The starting design is an 88-residue minibinder that lays two helices against a TLDc domain-containing protein from Rhizophagus.

Target sequence: MNSSDASFTSIFSKIIYNDKDISSFKLLLRGTRDGFKPRKFHEICDDQSHTVTIIKVRDRNEILGGYNPIAWKSDDDYSYTKGSFIFSFKDNNNIENHILSRSISRFSTIHNRSSSCLEFGLSDLTLLDGRGHCKKYDYEKPIRETADYFLVEEYEVFQIV

Starting design: MSIEEFYDLALFAYNQATDYGILAIRYKKEGDPEEVRKIAKKHMKELSKLFNEFEEALEKAKNEEEAKKLFIEYNKKLFEAVIKELKQ

Co-folded model of the target and the binder:
Amino acid sequence: MNSSDASFTSIFSKIIYNDKDISSFKLLLRGTRDGFKPRKFHEICDDQSHTVTIIKVRDRNEILGGYNPIAWKSDDDYSYTKGSFIFSFKDNNNIENHILSRSISRFSTIHNRSSSCLEFGLSDLTLLDGRGHCKKYDYEKPIRETADYFLVEEYEVFQIV
Amino acid sequence: MSIEEFYDLALFAYNQATDYGILAIRYKKEGDPEEVRKIAKKHMKELSKLFNEFEEALEKAKNEEEAKKLFIEYNKKLFEAVIKELKQ
Repeated sequence: MNSSDASFTSIFSKIIYNDKDISSFKLLLRGTRDGFKPRKFHEICDDQSHTVTIIKVRDRNEILGGYNPIAWKSDDDYSYTKGSFIFSFKDNNNIENHILSRSISRFSTIHNRSSSCLEFGLSDLTLLDGRGHCKKYDYEKPIRETADYFLVEEYEVFQIV
Repeated sequence: MSIEEFYDLALFAYNQATDYGILAIRYKKEGDPEEVRKIAKKHMKELSKLFNEFEEALEKAKNEEEAKKLFIEYNKKLFEAVIKELKQ
């Protein structure tokens, strides 16, 4: 499955990531190609900036994601950026119904835990090893109705070039 | 329980324990974000080390009983770290 179809990237550019001229997305990571292990995420994505993550929740039409303008790390530390956000689309057939959640923390918006794949805020969006969950703390609104763990069907990390 | 299930439990416990510890640190040091960051970094490093050591040991486990013993010891250390942060 390819979550980078032209319809999604066009909507992302106009609605979610406005104020930026996005010329192309470069695929860095695909879970079914590269594996779902945190080690693999960090091998590919550390030191890469301006990344978009797209997550397909298993057995649902739900898409989750996030934008990180700064470099990923695996130093078990916080990173801060004003420009990060997370989002969700609850129904792929109605992409206009989306949630956009921008950071409200003044000092930590990206967590760089070496034993997880990626994390926005304090688990506002967290990917582990093929699992994830979302809990509102450092971003303005929740992007899922529940904090239950979900299984990942696929995830992709793109770099905006 | 299978070895895979102990891995999942350990991964979920790692994530939860890290978050609870960070919340405790934020509560205790409210108004000093630099101090929160320093302590939270130490907390995250400690818990990542515990999980990585568990993961390495689990790869060598020969059966489910050995995996259970590893998980119990790991889980004790994990929650001791969180309790330390809650007690101050």

The binder's first helix runs from target D129 and R131, past R113 and L122, to D138. Its second helix covers target D76, D77 and Y78. All structures and binding effects here are computed, not measured, and may be mistaken.

## Design 1: R37Y

Binder R37 forms a salt bridge with target D77 and hydrogen-bonds to the Y78 backbone. With R37Y, predicted binding is much weaker. The pose shifts as tyrosine reaches target S105, F107 and D138, contacts that apparently cannot replace the two lost polar links.

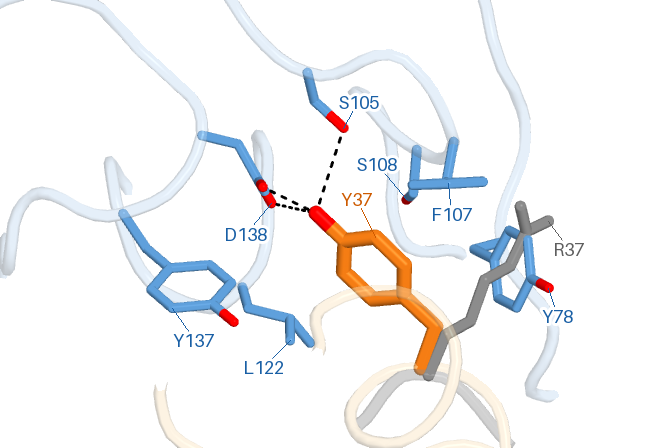
R37Y, with the old side chain (gray) overlaid on the new pose, the new one in orange, and target residues including Y78, S105 and D138 in blue. Here and below, any dashes link polar atoms that lie close in one sampled model; some don't hold up in repeat predictions, and the text doesn't count them.

## Design 2: R37M

R37M replaces the same arginine with a flexible, nonpolar side chain. Predicted binding weakens sharply. Methionine rests against target Y78 and F107 but makes neither polar link, the likely cost.

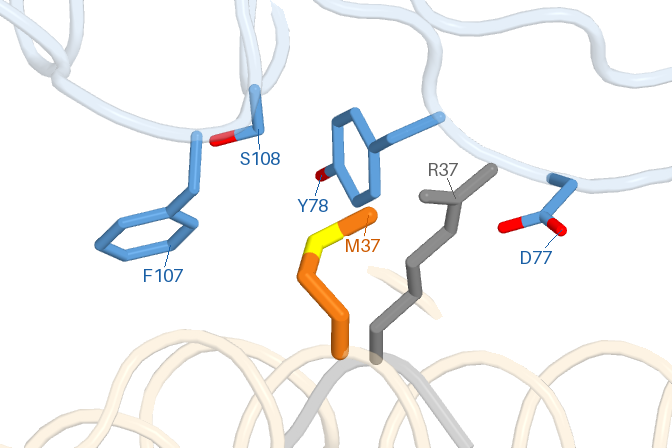
R37M beside target D77, Y78 and F107.

## Design 3: Q16E+R37H

Binder Q16 only grazes target H133 and Y149, while R37 holds target D77 and Y78. Q16E+R37H gives stronger predicted binding and becomes the working design, the base for further mutations. E16 forms a salt bridge with target K135 and a hydrogen bond with Y149. H37 hydrogen-bonds to both target D77 and the Y78 backbone. Either mutation could supply the gain.

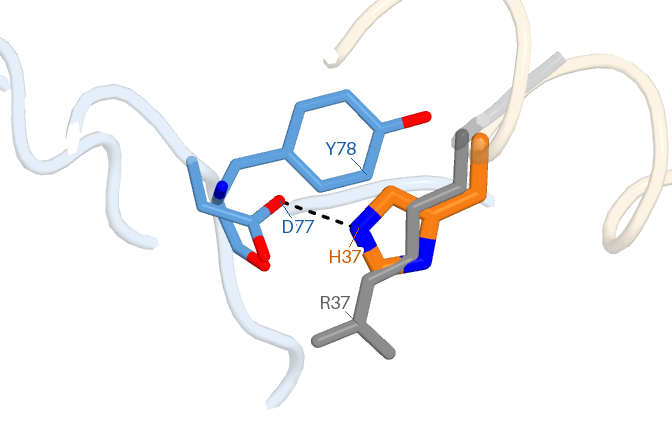
R37H beside target D77 and Y78.

## Design 4: M44I

Binder M44 lies against target D76, D77, Y78 and R113. M44I leaves predicted binding about the same and is not kept. Isoleucine retains all but the D77 contact, suggesting that another aliphatic side chain can serve here.

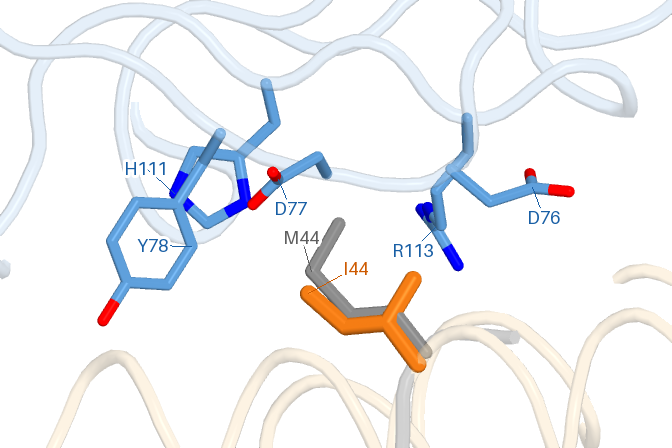
M44I among target D76, Y78 and R113.

## Design 5: I22V

I22V trims a methyl group from a side chain touching target L122. Predicted binding is far weaker. Valine still reaches L122, so that contact does not explain the drop. Binder H37 and A40 lose contacts with target Y78, which may matter more.

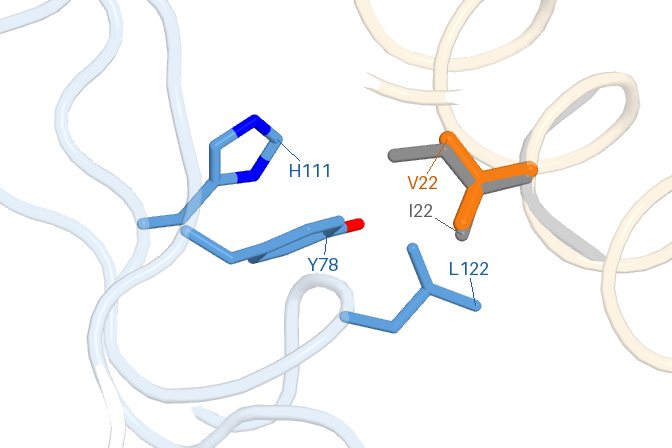
I22V near target Y78, H111 and L122.

## Design 6: Y14D

Binder Y14 leans on target R113 and S115. Predicted binding hardly changes with Y14D, so tyrosine stays. Aspartate forms a salt bridge with R113 and a hydrogen bond with S115, perhaps offsetting contacts lost by binder Y7, L11 and N15.

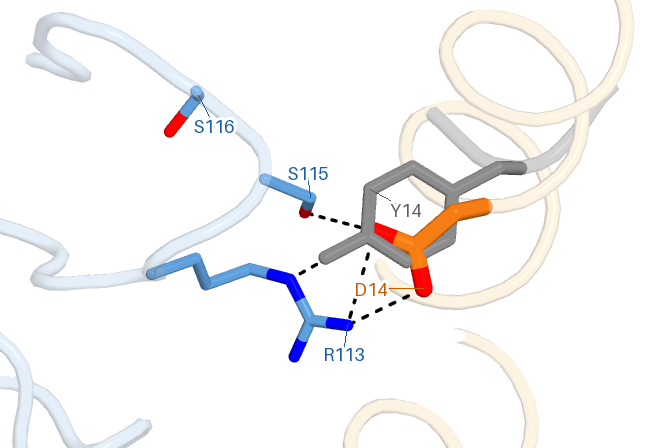
Y14D beside target R113 and S115.

## Design 7: N15W+K41G

Binder N15 hydrogen-bonds to target R113, S123, H133 and Y149, and K41 pairs with target D77. N15W+K41G makes predicted binding much weaker. Tryptophan gains target S116 but gives up most of the polar network, while glycine loses the salt bridge. Both losses could contribute.

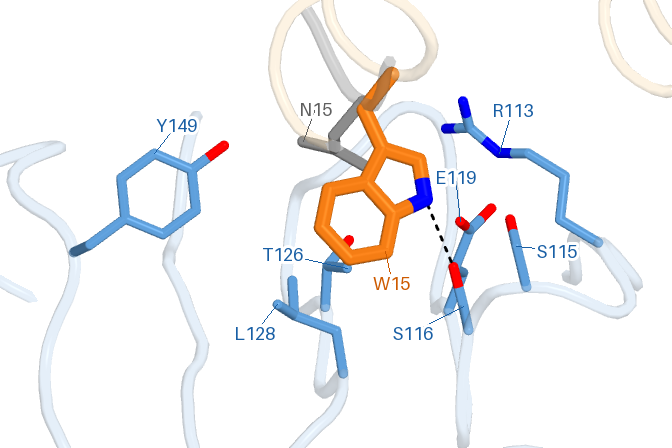
N15W among target R113, S116 and L128.

## Design 8: F12I

Binder F12 sits against target R131 and Y149. Predicted binding is stronger with F12I, which joins the working design. Isoleucine keeps both partners, and its smaller size may let neighbours settle: binder E16 now packs against target Y149, and binder D19 gains a salt bridge with target R113.

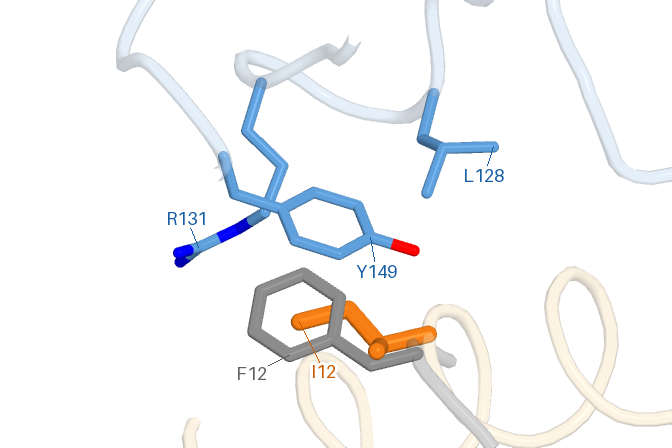
F12I beside target R131 and Y149.

## Design 9: I12F+K41R

Binder I12 touches target R131 and Y149, and K41 pairs with target D77. I12F+K41R weakens predicted binding. Both new residues keep these partners, so the contacts offer no explanation, but design 8 points to the restored phenylalanine.

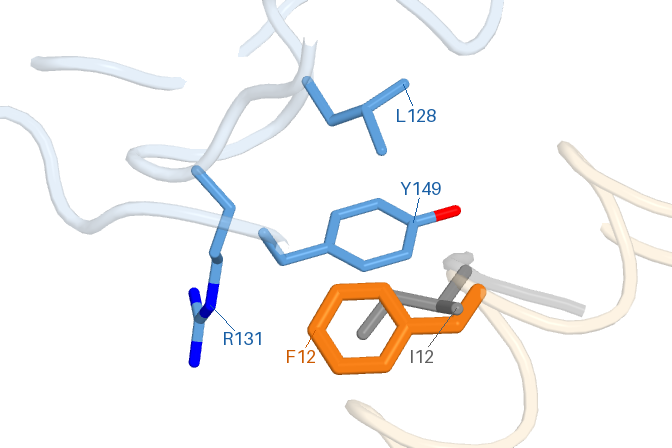
I12F beside target R131 and Y149.

## Design 10: R26L+K45Y

Binder R26 pairs with target D138, hydrogen-bonds to S108 and touches F107 and L122. Binder K45 bonds to the target D75 backbone. Under R26L+K45Y, predicted binding is much weaker. Leucine touches only target Y137, and tyrosine only D76. Losing arginine's polar links is a plausible cause, though the two mutations are not separated.

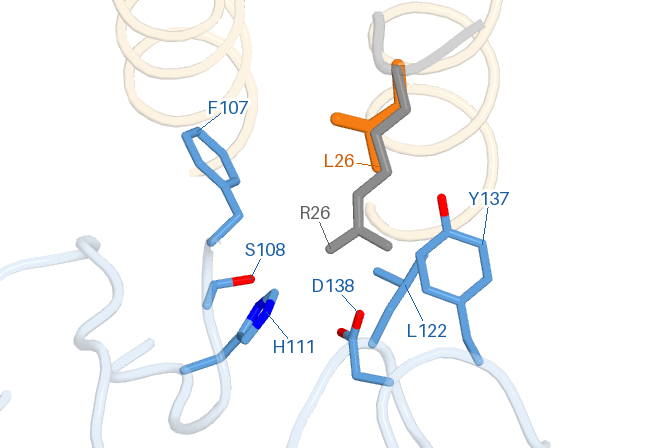
R26L near target S108, Y137 and D138.

## Design 11: M44H

M44H puts a polar ring where methionine meets target D76, D77, Y78 and R113. Predicted binding weakens greatly. Histidine hydrogen-bonds to target H111 and the D76 backbone, but both it and binder H37 lose target Y78. Isoleucine kept that contact, suggesting it outweighs the new bonds.

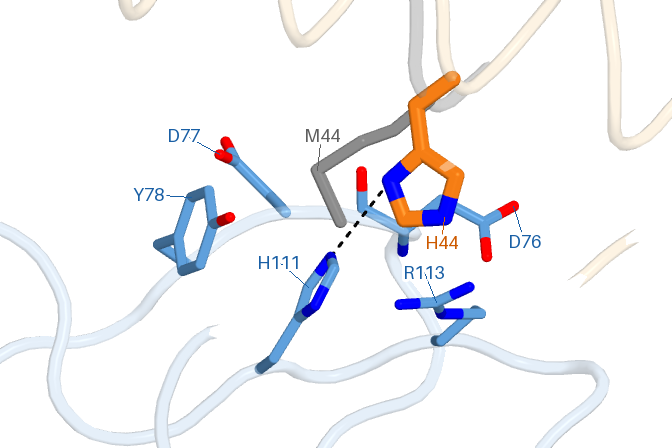
M44H among target D76, Y78 and H111.

## Design 12: V36A

Binder V36 rests on target F107. V36A brings weaker predicted binding. Alanine makes no lasting contact, probably because it is too short to reach the ring.

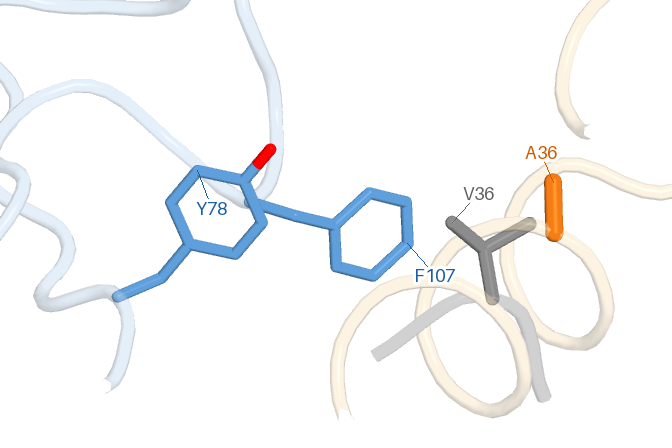
V36A near target Y78 and F107.

## Design 13: N15E+G31Y

Binder N15 now hydrogen-bonds to target R113 and H133, while G31, in the binder's loop, brushes target R106. Predicted binding is weaker for N15E+G31Y. Tyrosine contacts target R106 and F107. Glutamate is well hydrogen-bonded but lies near target E119, so charge repulsion may be responsible, although neither mutation is tested alone.

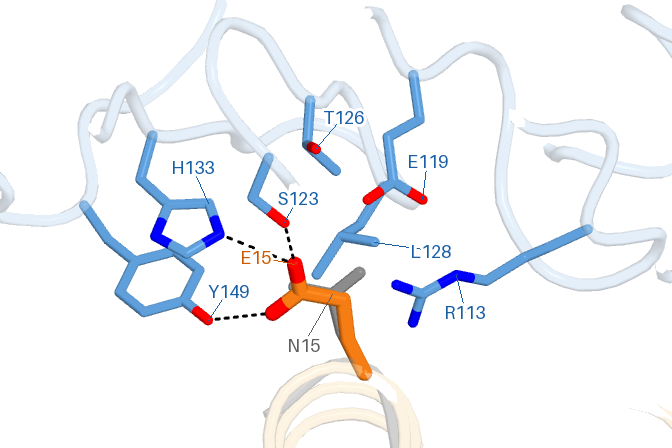
N15E among target R113, E119 and H133.

## Design 14: K41R

K41R alone changes the lysine paired with target D77. Predicted binding is essentially unchanged, and lysine stays. Arginine makes the same salt bridge, which supports attributing the loss in design 9 to I12F.

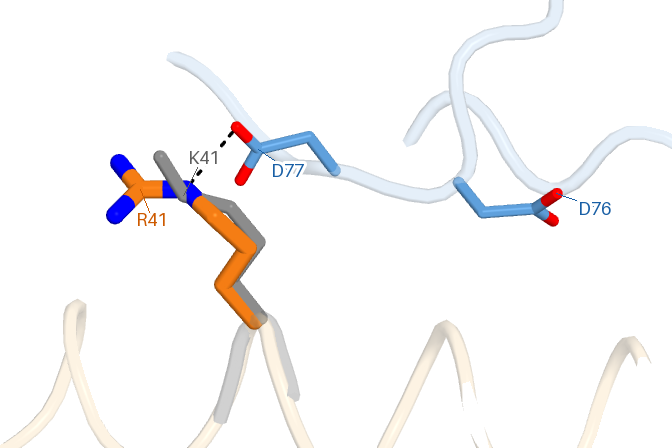
K41R beside target D76 and D77.

## Design 15: L11F+R26M

Binder L11 touches target S115, L128 and D129, and R26 holds target S108 and D138. L11F+R26M yields far weaker predicted binding. The pose shifts, taking phenylalanine toward target P38 and R39 and methionine toward K135 and Y137. As in design 10, arginine's polar links vanish, though the bulkier F11 may share the blame.

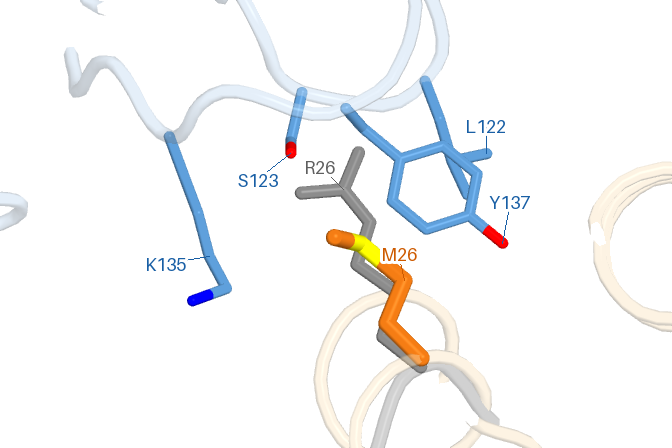
R26M, with the old binder overlaid on the new pose, near target L122, K135 and Y137.

## Design 16: D8Q+D19I

Binder D8 forms a salt bridge with target R131. Binder D19 pairs with target R113 and K135 and contacts L122 and S123. D8Q+D19I strengthens predicted binding and enters the working design. Glutamine hydrogen-bonds to target R131 and the D129 backbone, while isoleucine covers target L122, S123 and Y137. Together, these contacts seem to outweigh the lost salt bridges.

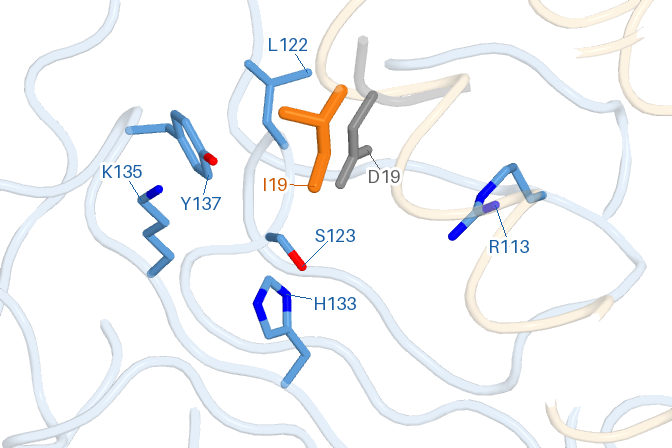
D19I among target L122, S123 and Y137.

## Design 17: K41R+S48A

Binder K41 pairs with target D77, and S48 hydrogen-bonds to target D76. Predicted binding holds steady with K41R+S48A, which is not adopted. Arginine keeps the salt bridge and alanine still touches D76, so the serine hydroxyl looks dispensable in this combination.

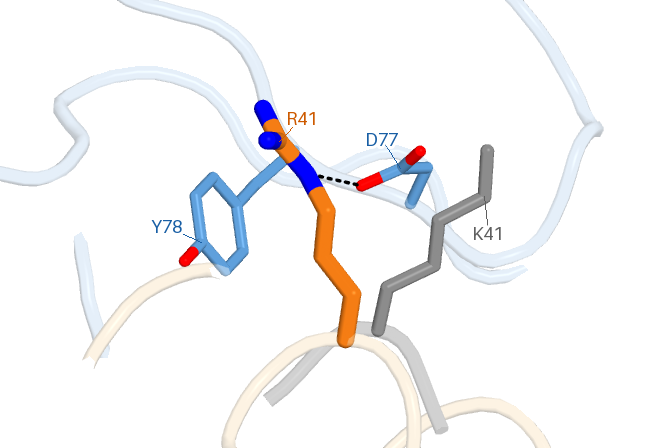
K41R beside target D77 and Y78.

## Design 18: E30G+F51H

Binder E30 bonds through its backbone to target R106, and F51 rests on target S115. E30G+F51H has little effect on predicted binding and is not kept. Glycine preserves the bond, which needs no side chain. Histidine only skims S115, a loss perhaps balanced by new packing along the first helix.

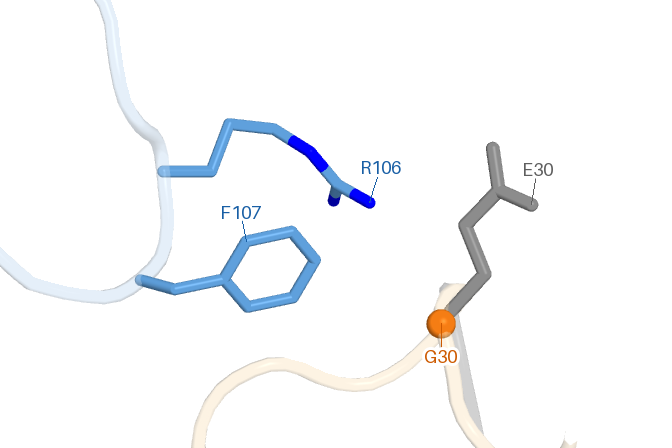
E30G beside target R106 and F107.

## The resulting binder

The best design overall is design 16: MSIEEFYQLALIAYNEATIYGILAIRYKKEGDPEEVHKIAKKHMKELSKLFNEFEEALEKAKNEEEAKKLFIEYNKKLFEAVIKELKQ

It carries D8Q+F12I+Q16E+D19I+R37H. Its predicted binding is much stronger than that of the starting design, and its interface is modelled with confidence.

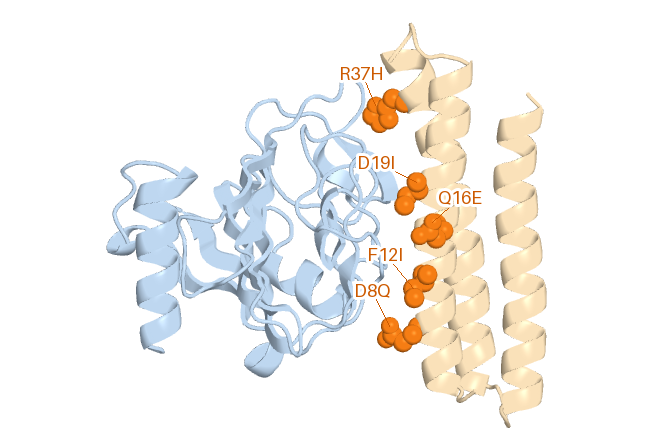
The final complex, with the target in pale blue, the binder in pale orange and the mutated side chains as orange spheres.

The predictions favor a binder with polar anchors on both helices: a side chain at position 37, such as histidine, that bonds to target D77 and the Y78 backbone, and probably arginine at 26 for target S108 and D138. Less certainly, they favor a small neutral amide at binder position 15 and a positive charge at 41, where lysine and arginine do equally well.

Around these anchors, they favor well-fitted aliphatic side chains: isoleucine at 12 against target Y149, isoleucine at 22 against L122, valine at 36 against F107, and methionine or isoleucine at 44 against Y78. Binder Q8, E16 and I19 are favored too, though each is tested only in a pair. Positions 14, 30, 48 and 51 tolerate the changes tried.

The predictions argue against shortening binder residues 22 or 36, placing histidine at 44, or surrendering the polar links at 37 and probably 26. Bulk or negative charge at 15 also looks risky.